An exposed phenylalanine on a strand of the YcgL domain-containing protein M5M_18135 marked the site examined here, with leucines and helical segments around it. The binder was an antibody Fv. All structures and binding effects below were computed, and would need confirming by experiment.

Target sequence: MTDAIKYLCDIYRSPKDGDMYLYVLKSDGLSRVPEALTARFGQPKHVMTLLLREGRKLARVDVEKVKAALDSQGFYLQLPPPKDDYMTDINKHNSKLM

Starting design: VH: QVQLQESGPGLVKPSETLSLTCTVSGFSDSIYLDHWVRQAPGKGLEWLGVITYRRVTHYNTPFTSRLTISVDTSKNQFSLKLSSVTAADTAVYYCARKAPGKSPHWGQGTLVTVSS VL: EIVLTQSPDFQSVTPKEKVTITCRASQSVFLLLHWYQQKPDQSPKLLIKHAYELNSGIPSRFSGSGSGTDFTLTINSLEAEDAATYYCQQTQQLPYTFGQGTKLEIK

Backbone model:
């Protein structure tokens, strides 16, 4: 019955590293992101707003890891994967949601 | 003047439940994370889990079946229960609280010995 | 789980010398890597946060560097009081993890 926490997220892309994405709860915005990270990340460029939900598959991002990070620190930083296919999946999925 | 203090029994019998409470004073932020970390004698630091100010818990993988972290906001306390303990759970247990953008506050630690 | 491997495990050092301790992450943690100092019978003390940022009250002889997977803690002129065990910690993802520790002794 306590499905009250909704993960409505804003997703930003780094202008300094196009392979990095920053997820935050829309209600928090960037307020919980450390300044040291923002300095390296650059001025965030909004990509989309996304409701994380079970059911449909998201773009190869581990939704539970994203939820855990949002719950614990208020942001999730999606780093470039060791494999090229990770970036392809993320870009492909994000395009479908826009 | 933020202070964290662990309290609870220092000796626990095998197979029983280890129970600790961390009492927080002097803390004024409304957004924070409450952590438990332990350290077996002569060993390194091991992160156990966290409870957020929104009462969401996340536990380290080996502890998901045995660990419960809870909070009592009326007493400004958060607690740890670890069930089915063995000698391997003998450690100094630390509580910690961290607000975004600020340094974490650690308790002094309390030794819990698991022994018959 | 992100594994942090420190090197060396142990180092015996002469006062006034430069000390370097490394931490390697099994996958990138960006800048979400922190350094702690722990003296016997004390709780851990945060030295460096976000790879580079000196925590308040920490002497300037301590510094941190690195990003991604390879990080370094440097003590530029070792003091006797710096004898301790040093841990790196990552907070990029849960579960948070610590390195195994590096013990520094004074010769």
């Amino acid at each position: 019955m306590t499905d009250a926490i909704k993960y409505l997220c804003d997703i930003y892309r780094s202008p300094k590293d196009g392979d990095m994405y920053l997820y935050v709860l829309k209600s928090d915005g960037l307020s919980r992101v450390p300044e040291a990270l923002t300095a390296r990340f650059g001025q965030p460029k909004h990509v989309m707003t996304l409701l994380l939900r079970e059911g449909r598959k998201l773009a190869r991002v581990d939704v539970e890891k994203v939820k855990a990070a949002l719950d614990s620190q208020g942001f999730y930083l999606q780093l470039p994967p060791p494999k090229d296919d990770y970036m392809t999946d993320i870009n492909k999925h994000n395009s479908k949601l826009m | 003047q933020v202070q964290l203090q662990e309290s609870g029994p220092g000796l626990v019998k095998p197979s029983e439940t280890l129970s600790l409470t961390c009492t927080v004073s002097g803390f004024s932020d409304s957004i924070y994370l409450d952590h438990w970390v332990r350290q077996a004698p002569g060993k390194g630091l091991e992160w156990l889990g966290v409870i957020t100010y929104r009462r969401v818990t996340h536990y380290n993988t080996p502890f998901t079946s045995r660990l419960t972290i809870s909070v009592d906001t009326s007493k400004n306390q958060f607690s740890l229960k670890l069930s089915s303990v063995t000698a391997a759970d003998t450690a100094v247990y630390y509580c910690a609280r961290k607000a975004p953008g600020k340094s974490p506050h650690w308790g002094q630690g309390t030794l819990v010995t698991v022994s018959s | 789980e992100i594994v942090l491997t420190q090197s060396p495990d142990f180092q015996s050092v002469t006062p006034k010398e430069k000390v370097t301790i490394t931490c390697r992450a099994s996958q990138s943690v960006f800048l979400l890597l922190h350094w702690y100092q722990q003296k016997p019978d004390q709780s851990p003390k945060l030295l460096i946060k976000h790879a580079y940022e000196l925590n308040s009250g920490i002497p300037s002889r301590f510094s941190g560097s690195g990003s991604g997977t390879d990080f370094t803690l440097t003590i530029n002129s070792l003091e006797a009081e710096d004898a301790a065990t040093y841990y790196c910690q990552q907070t990029q993802q849960l579960p948070y993890t610590f390195g195994q520790g590096t013990k520094l002794e004074i010769k």

Numbering is sequential along each chain. Binder residues are labelled heavy or light, and all others belong to the target. Each round was compared with the working design, the best up to that point.

In round 1, the light L32F variant was predicted to bind far more weakly than the starting design. Light Leu32 had rested against Leu37 and Phe75, whereas the variant could not be placed reliably on the target. The rigid ring may have been too bulky for that space, and leucine stayed.

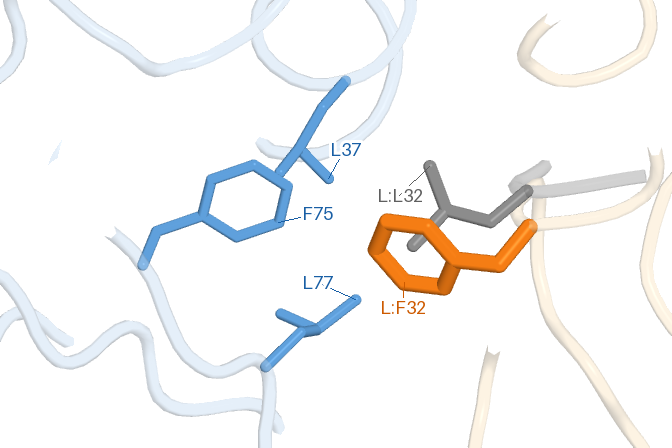
Light L32F is shown with Leu37, Phe75 and Leu77, the old side chain in gray, the new in orange and target residues in blue. Throughout, dashed lines are the polar contacts of just the one model drawn; only those that persist from model to model count as bonds in the text.

The round 2 sequence, containing heavy H58R + heavy P100E + light E53Y, was modelled as binding far more loosely. Heavy His58 had hydrogen-bonded to Asp71, heavy Pro100 had lain against Arg32, and light Glu53 had grazed Ala36. No dependable complex emerged, and no single change could be blamed. All three were dropped.

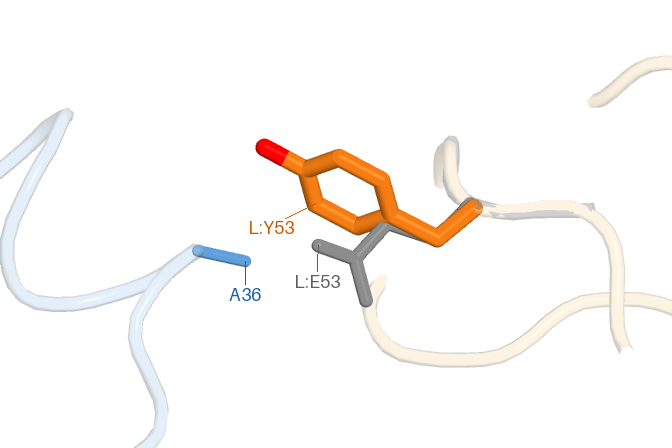
Light E53Y is shown near Ala36, overlaid on the earlier design's pose.

With light Q92F in place in round 3, the binder was predicted to outbind the working design by a wide margin. Glutamine had hydrogen-bonded to the Leu77 backbone and touched Leu79. Phenylalanine covered both leucines, and its backbone bonded to Qln73's position on the neighbouring helix. Burial of nonpolar surface plausibly helped in this setting, and the change was carried forward.

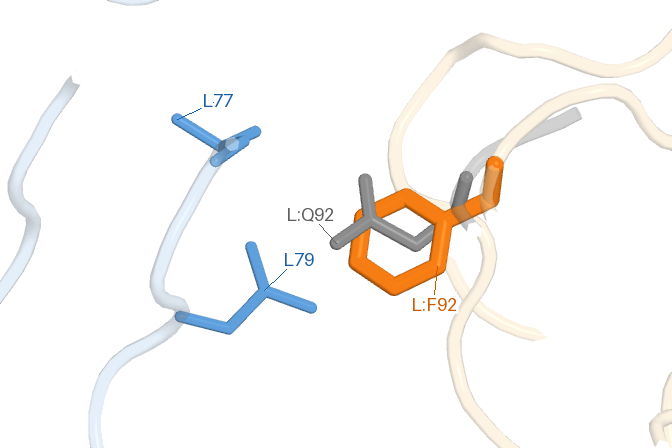
Light Q92F is shown with Leu77 and Leu79.

Following light L31V in round 4, the complex showed essentially unchanged computed binding. Valine kept leucine's contact with Arg40 and added Ala36, without evident benefit. Leucine was retained.

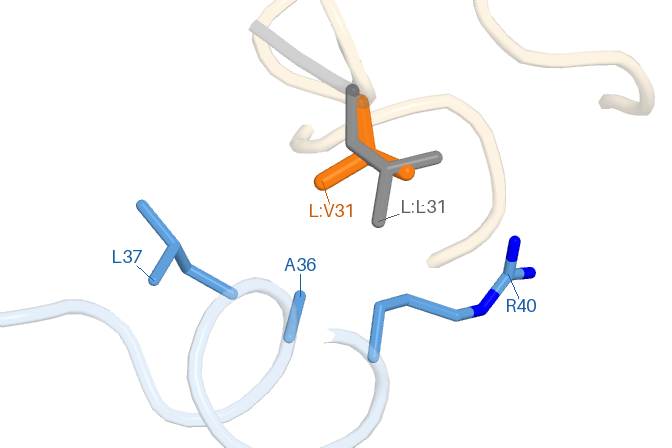
Light L31V is shown with Ala36, Leu37 and Arg40.

Round 5 assessed light Y96F, whose predicted binding was on par with the working design's. Tyrosine had skimmed Ser72 and Gln73, while phenylalanine settled against Ser72. The hydroxyl seemed dispensable here, but the change was not adopted.

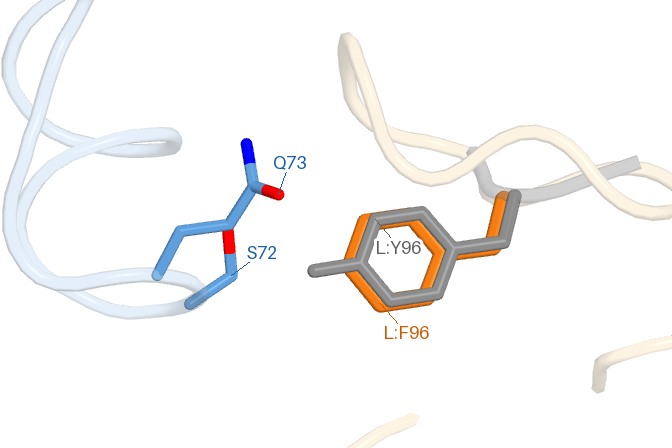
Light Y96F is shown with Ser72 and Gln73.

In round 6, the sequence containing light S28N was expected to bind about as tightly as before. Asparagine leaned on Leu79, which serine had scarcely reached, but this contact apparently counted for little. Serine stayed.

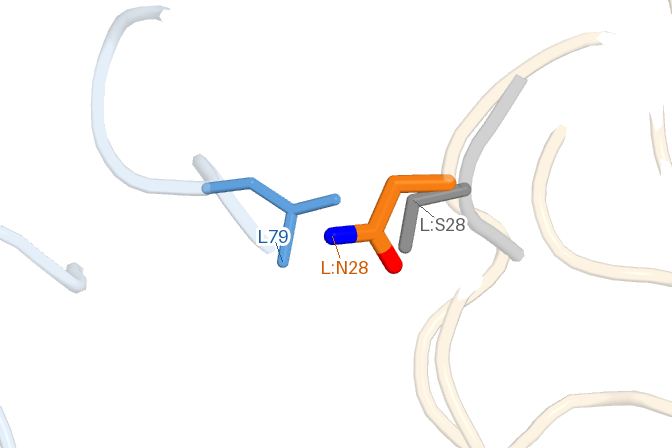
Light S28N is shown with Leu79.

With light L32S in round 7, the binder fell far below the working design in predicted binding. Leucine had sat against Phe75, and the serine variant had no reliable placement. Together with round 1, this suggested a need for a medium-sized aliphatic side chain, and leucine remained.

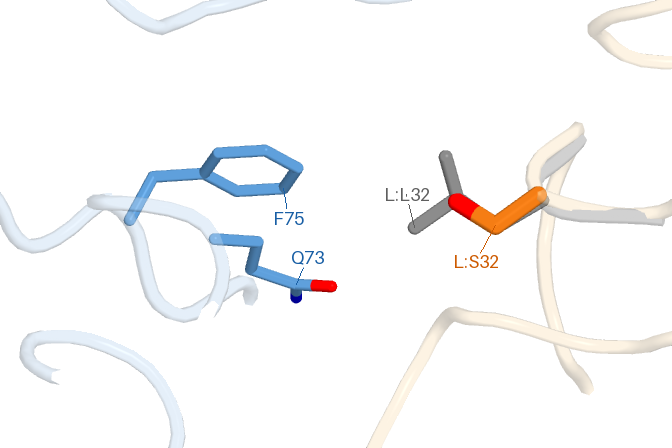
Light L32S is shown near Gln73 and Phe75, overlaid on the earlier design's pose.

Following light L31W + light H50M + light T91S in round 8, modelled binding was impaired. Tryptophan kept the Arg40 contact and added Leu37, methionine kept Pro34 but exchanged Ala36 for Leu37, and serine, like threonine, only brushed Gln73. Light Phe30 meanwhile lost Leu37 and Arg40. Its new neighbours may have displaced it, although their effects could not be separated. The set was discarded.

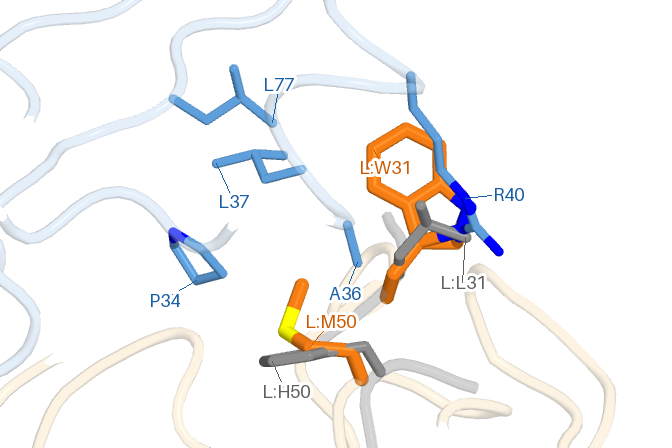
Light H50M and light L31W are shown with Pro34, Ala36, Leu37 and Arg40.

The light F30W variant of round 9 had weaker predicted binding than the working design. Both rings contacted Met20, Leu37, Arg40, Leu77 and Leu79, so the contacts did not explain the loss. Phenylalanine, perhaps a closer fit to this largely nonpolar patch, was kept.

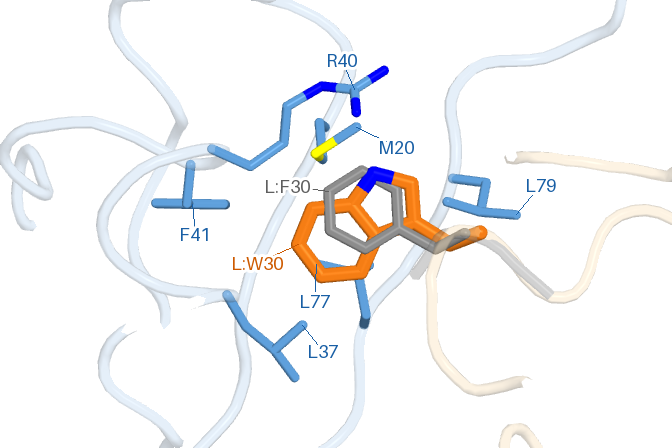
Light F30W is shown with Met20, Leu37, Arg40, Phe41, Leu77 and Leu79.

In round 10, the sequence containing heavy L33S was computed to bind more tightly. Leucine had pressed against Ser72, whereas serine hydrogen-bonded to that residue's backbone. Light Thr91 and light Tyr96 also gained hydrogen bonds to Gln73, and light Leu32 reached Leu37. A small polar group probably suited this helix end, where backbone carbonyls often lack partners. This variant became the working design.

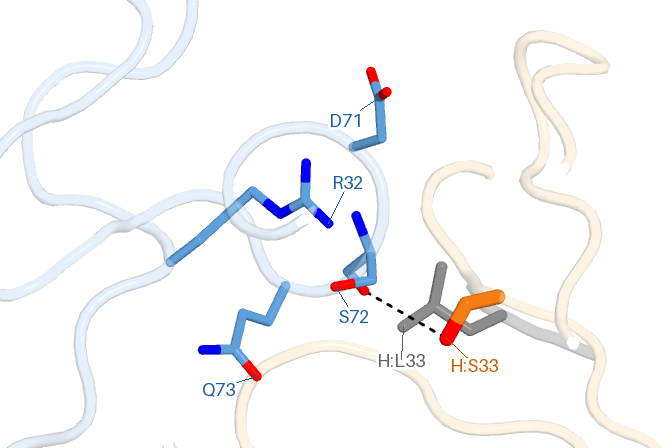
Heavy L33S is shown with Arg32, Asp71, Ser72 and Gln73.

With light L31Y in place in round 11, the binder was predicted to match the working design. Tyrosine lay against Arg40 as leucine had, and light Tyr52 joined it there. The position appeared to tolerate a ring without rewarding it, so leucine stayed.

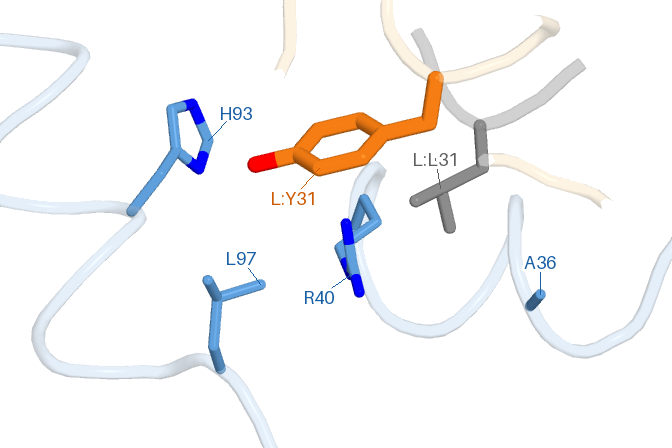
Light L31Y is shown with target residues including Ala36 and Arg40.

Following light L31V + light F92Q + light Q93D in round 12, the complex showed improved predicted binding. Valine touched Ala36 and Leu37 as well as Arg40. The restored glutamine traded packing against Leu77 for a hydrogen bond to its backbone, and aspartate turned a simple contact with Lys65 into a salt bridge. The binder also shifted: heavy Ile31 moved from Arg32 to Asp71, and heavy Ser33 bonded to the Ser72 side chain instead of its backbone. Charge pairing may have contributed, but the aspartate was never tested alone. All three changes were carried forward.

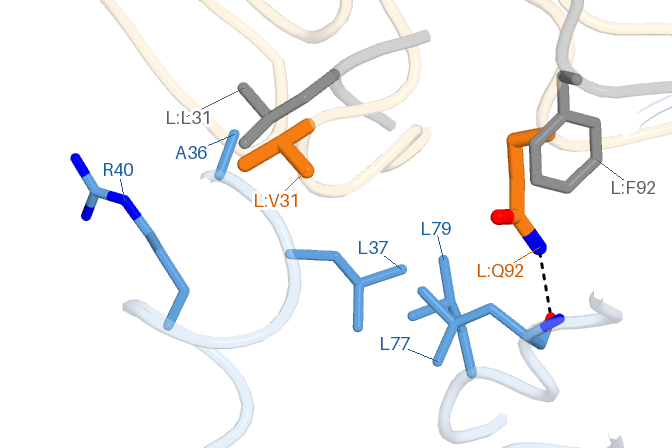
Light L31V and light F92Q are shown with Ala36, Leu37, Arg40, Leu77 and Leu79.

Round 13 assessed light Q92F again, and its computed binding was weaker than the working design's. Phenylalanine once more covered Leu77 and Leu79 at the cost of the bond to the Leu77 backbone. The contrast with round 3 implied that this trade depended on context, perhaps on the shifted pose or the adjacent light Asp93. Glutamine was kept.

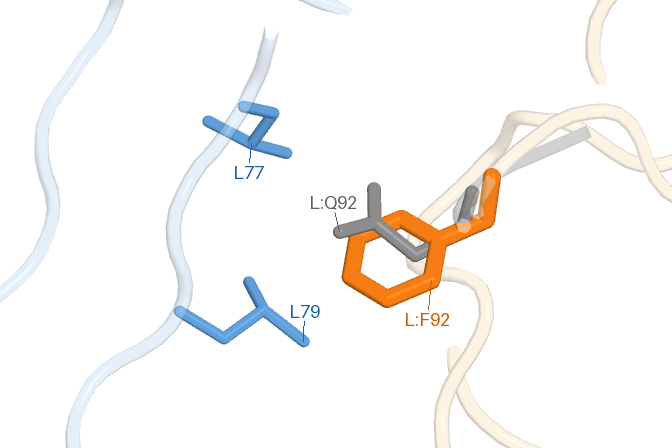
Light Q92F is shown beside Leu77 and Leu79.

In round 14, the sequence containing heavy V56R had about the same modelled affinity as the working design. Arginine preserved valine's contacts with Lys67 and Ala68, reached Tyr7, and formed salt bridges with Asp3 and Glu64. Repulsion from Lys67 and losses elsewhere, including the bond from heavy Ser33 to Ser72, may have offset these gains. Valine remained.

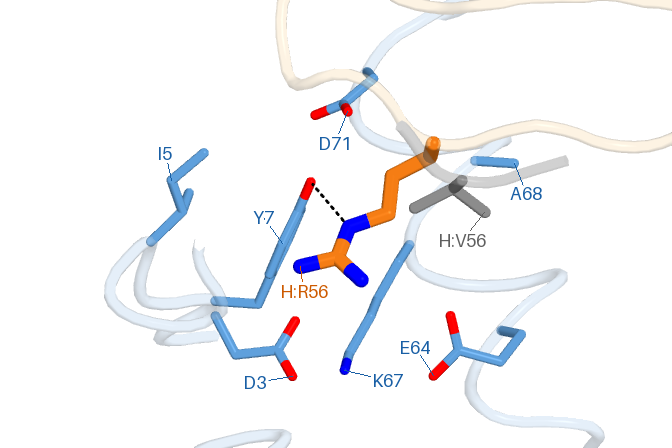
Heavy V56R is shown with Asp3, Tyr7, Glu64, Lys67 and Ala68.

With heavy V56R + light V29I + light T91V in round 15, the binder was expected to equal the working design. Arginine paired with Glu64 and hydrogen-bonded to Tyr7, but again sat near Lys67. Light Ile29 hardly reached Leu79, like the valine before it. Light Val91 kept threonine's backbone bond to Gln73 but replaced its side-chain bond with packing. The changes may have been individually neutral or may have cancelled, and none was retained.

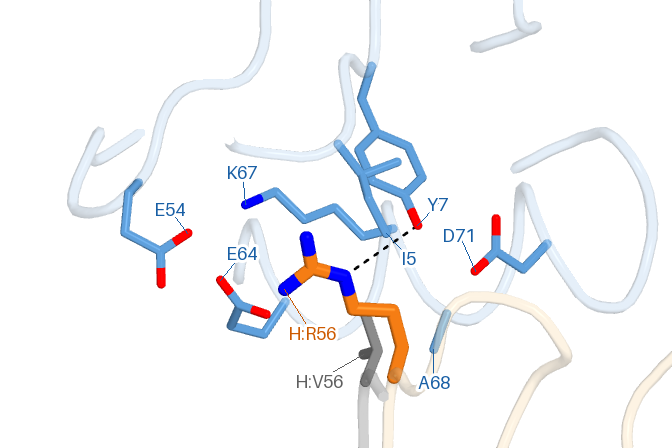
Heavy V56R is shown with Ile5, Tyr7, Glu64, Lys67 and Ala68.

Following heavy H58S in round 16, predicted binding was about unchanged. Histidine, bonded to Asp71 in the starting design, by now only grazed Lys65, and serine made no lasting contact. There was probably little to lose, and histidine stayed.

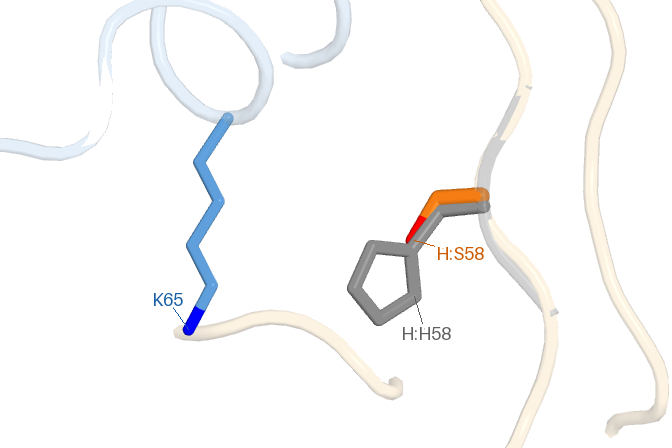
Heavy H58S is shown with Lys65.

The best design overall was that of round 12. It differed from the start by heavy L33S + light L31V + light Q93D and was predicted to bind far better.

Final design: VH: QVQLQESGPGLVKPSETLSLTCTVSGFSDSIYSDHWVRQAPGKGLEWLGVITYRRVTHYNTPFTSRLTISVDTSKNQFSLKLSSVTAADTAVYYCARKAPGKSPHWGQGTLVTVSS VL: EIVLTQSPDFQSVTPKEKVTITCRASQSVFVLLHWYQQKPDQSPKLLIKHAYELNSGIPSRFSGSGSGTDFTLTINSLEAEDAATYYCQQTQDLPYTFGQGTKLEIK

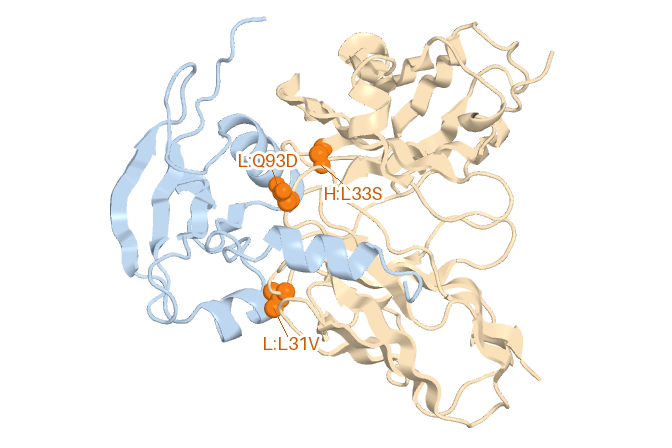
The whole final complex is shown with the target in pale blue, the binder in pale orange and side chains differing from the start as orange spheres.

The predictions favored a binder that met the target's nonpolar patch with closely sized side chains: phenylalanine at light 30, against Met20, Leu37, Leu77 and Leu79, and leucine at light 32, against Phe75. Along the helix from Lys65 to Gln73, they favored polar partners, most clearly a small hydrogen-bonding residue at heavy 33 facing Ser72. In the final model, light Asp93 paired with Lys65, heavy Arg54 paired with Asp71, and heavy Pro100 lay across Arg32 and the helix end, although none was tested alone. Light 92 depended on its surroundings, with glutamine preferred in the final design and phenylalanine in the starting one.

Light 28, 31 and 96 and heavy 56 and 58 tolerated the single changes tried, and added contacts there brought no predicted gain. The predictions argued against enlarging light 30, against phenylalanine or serine at light 32, and against the combined changes of rounds 2 and 8.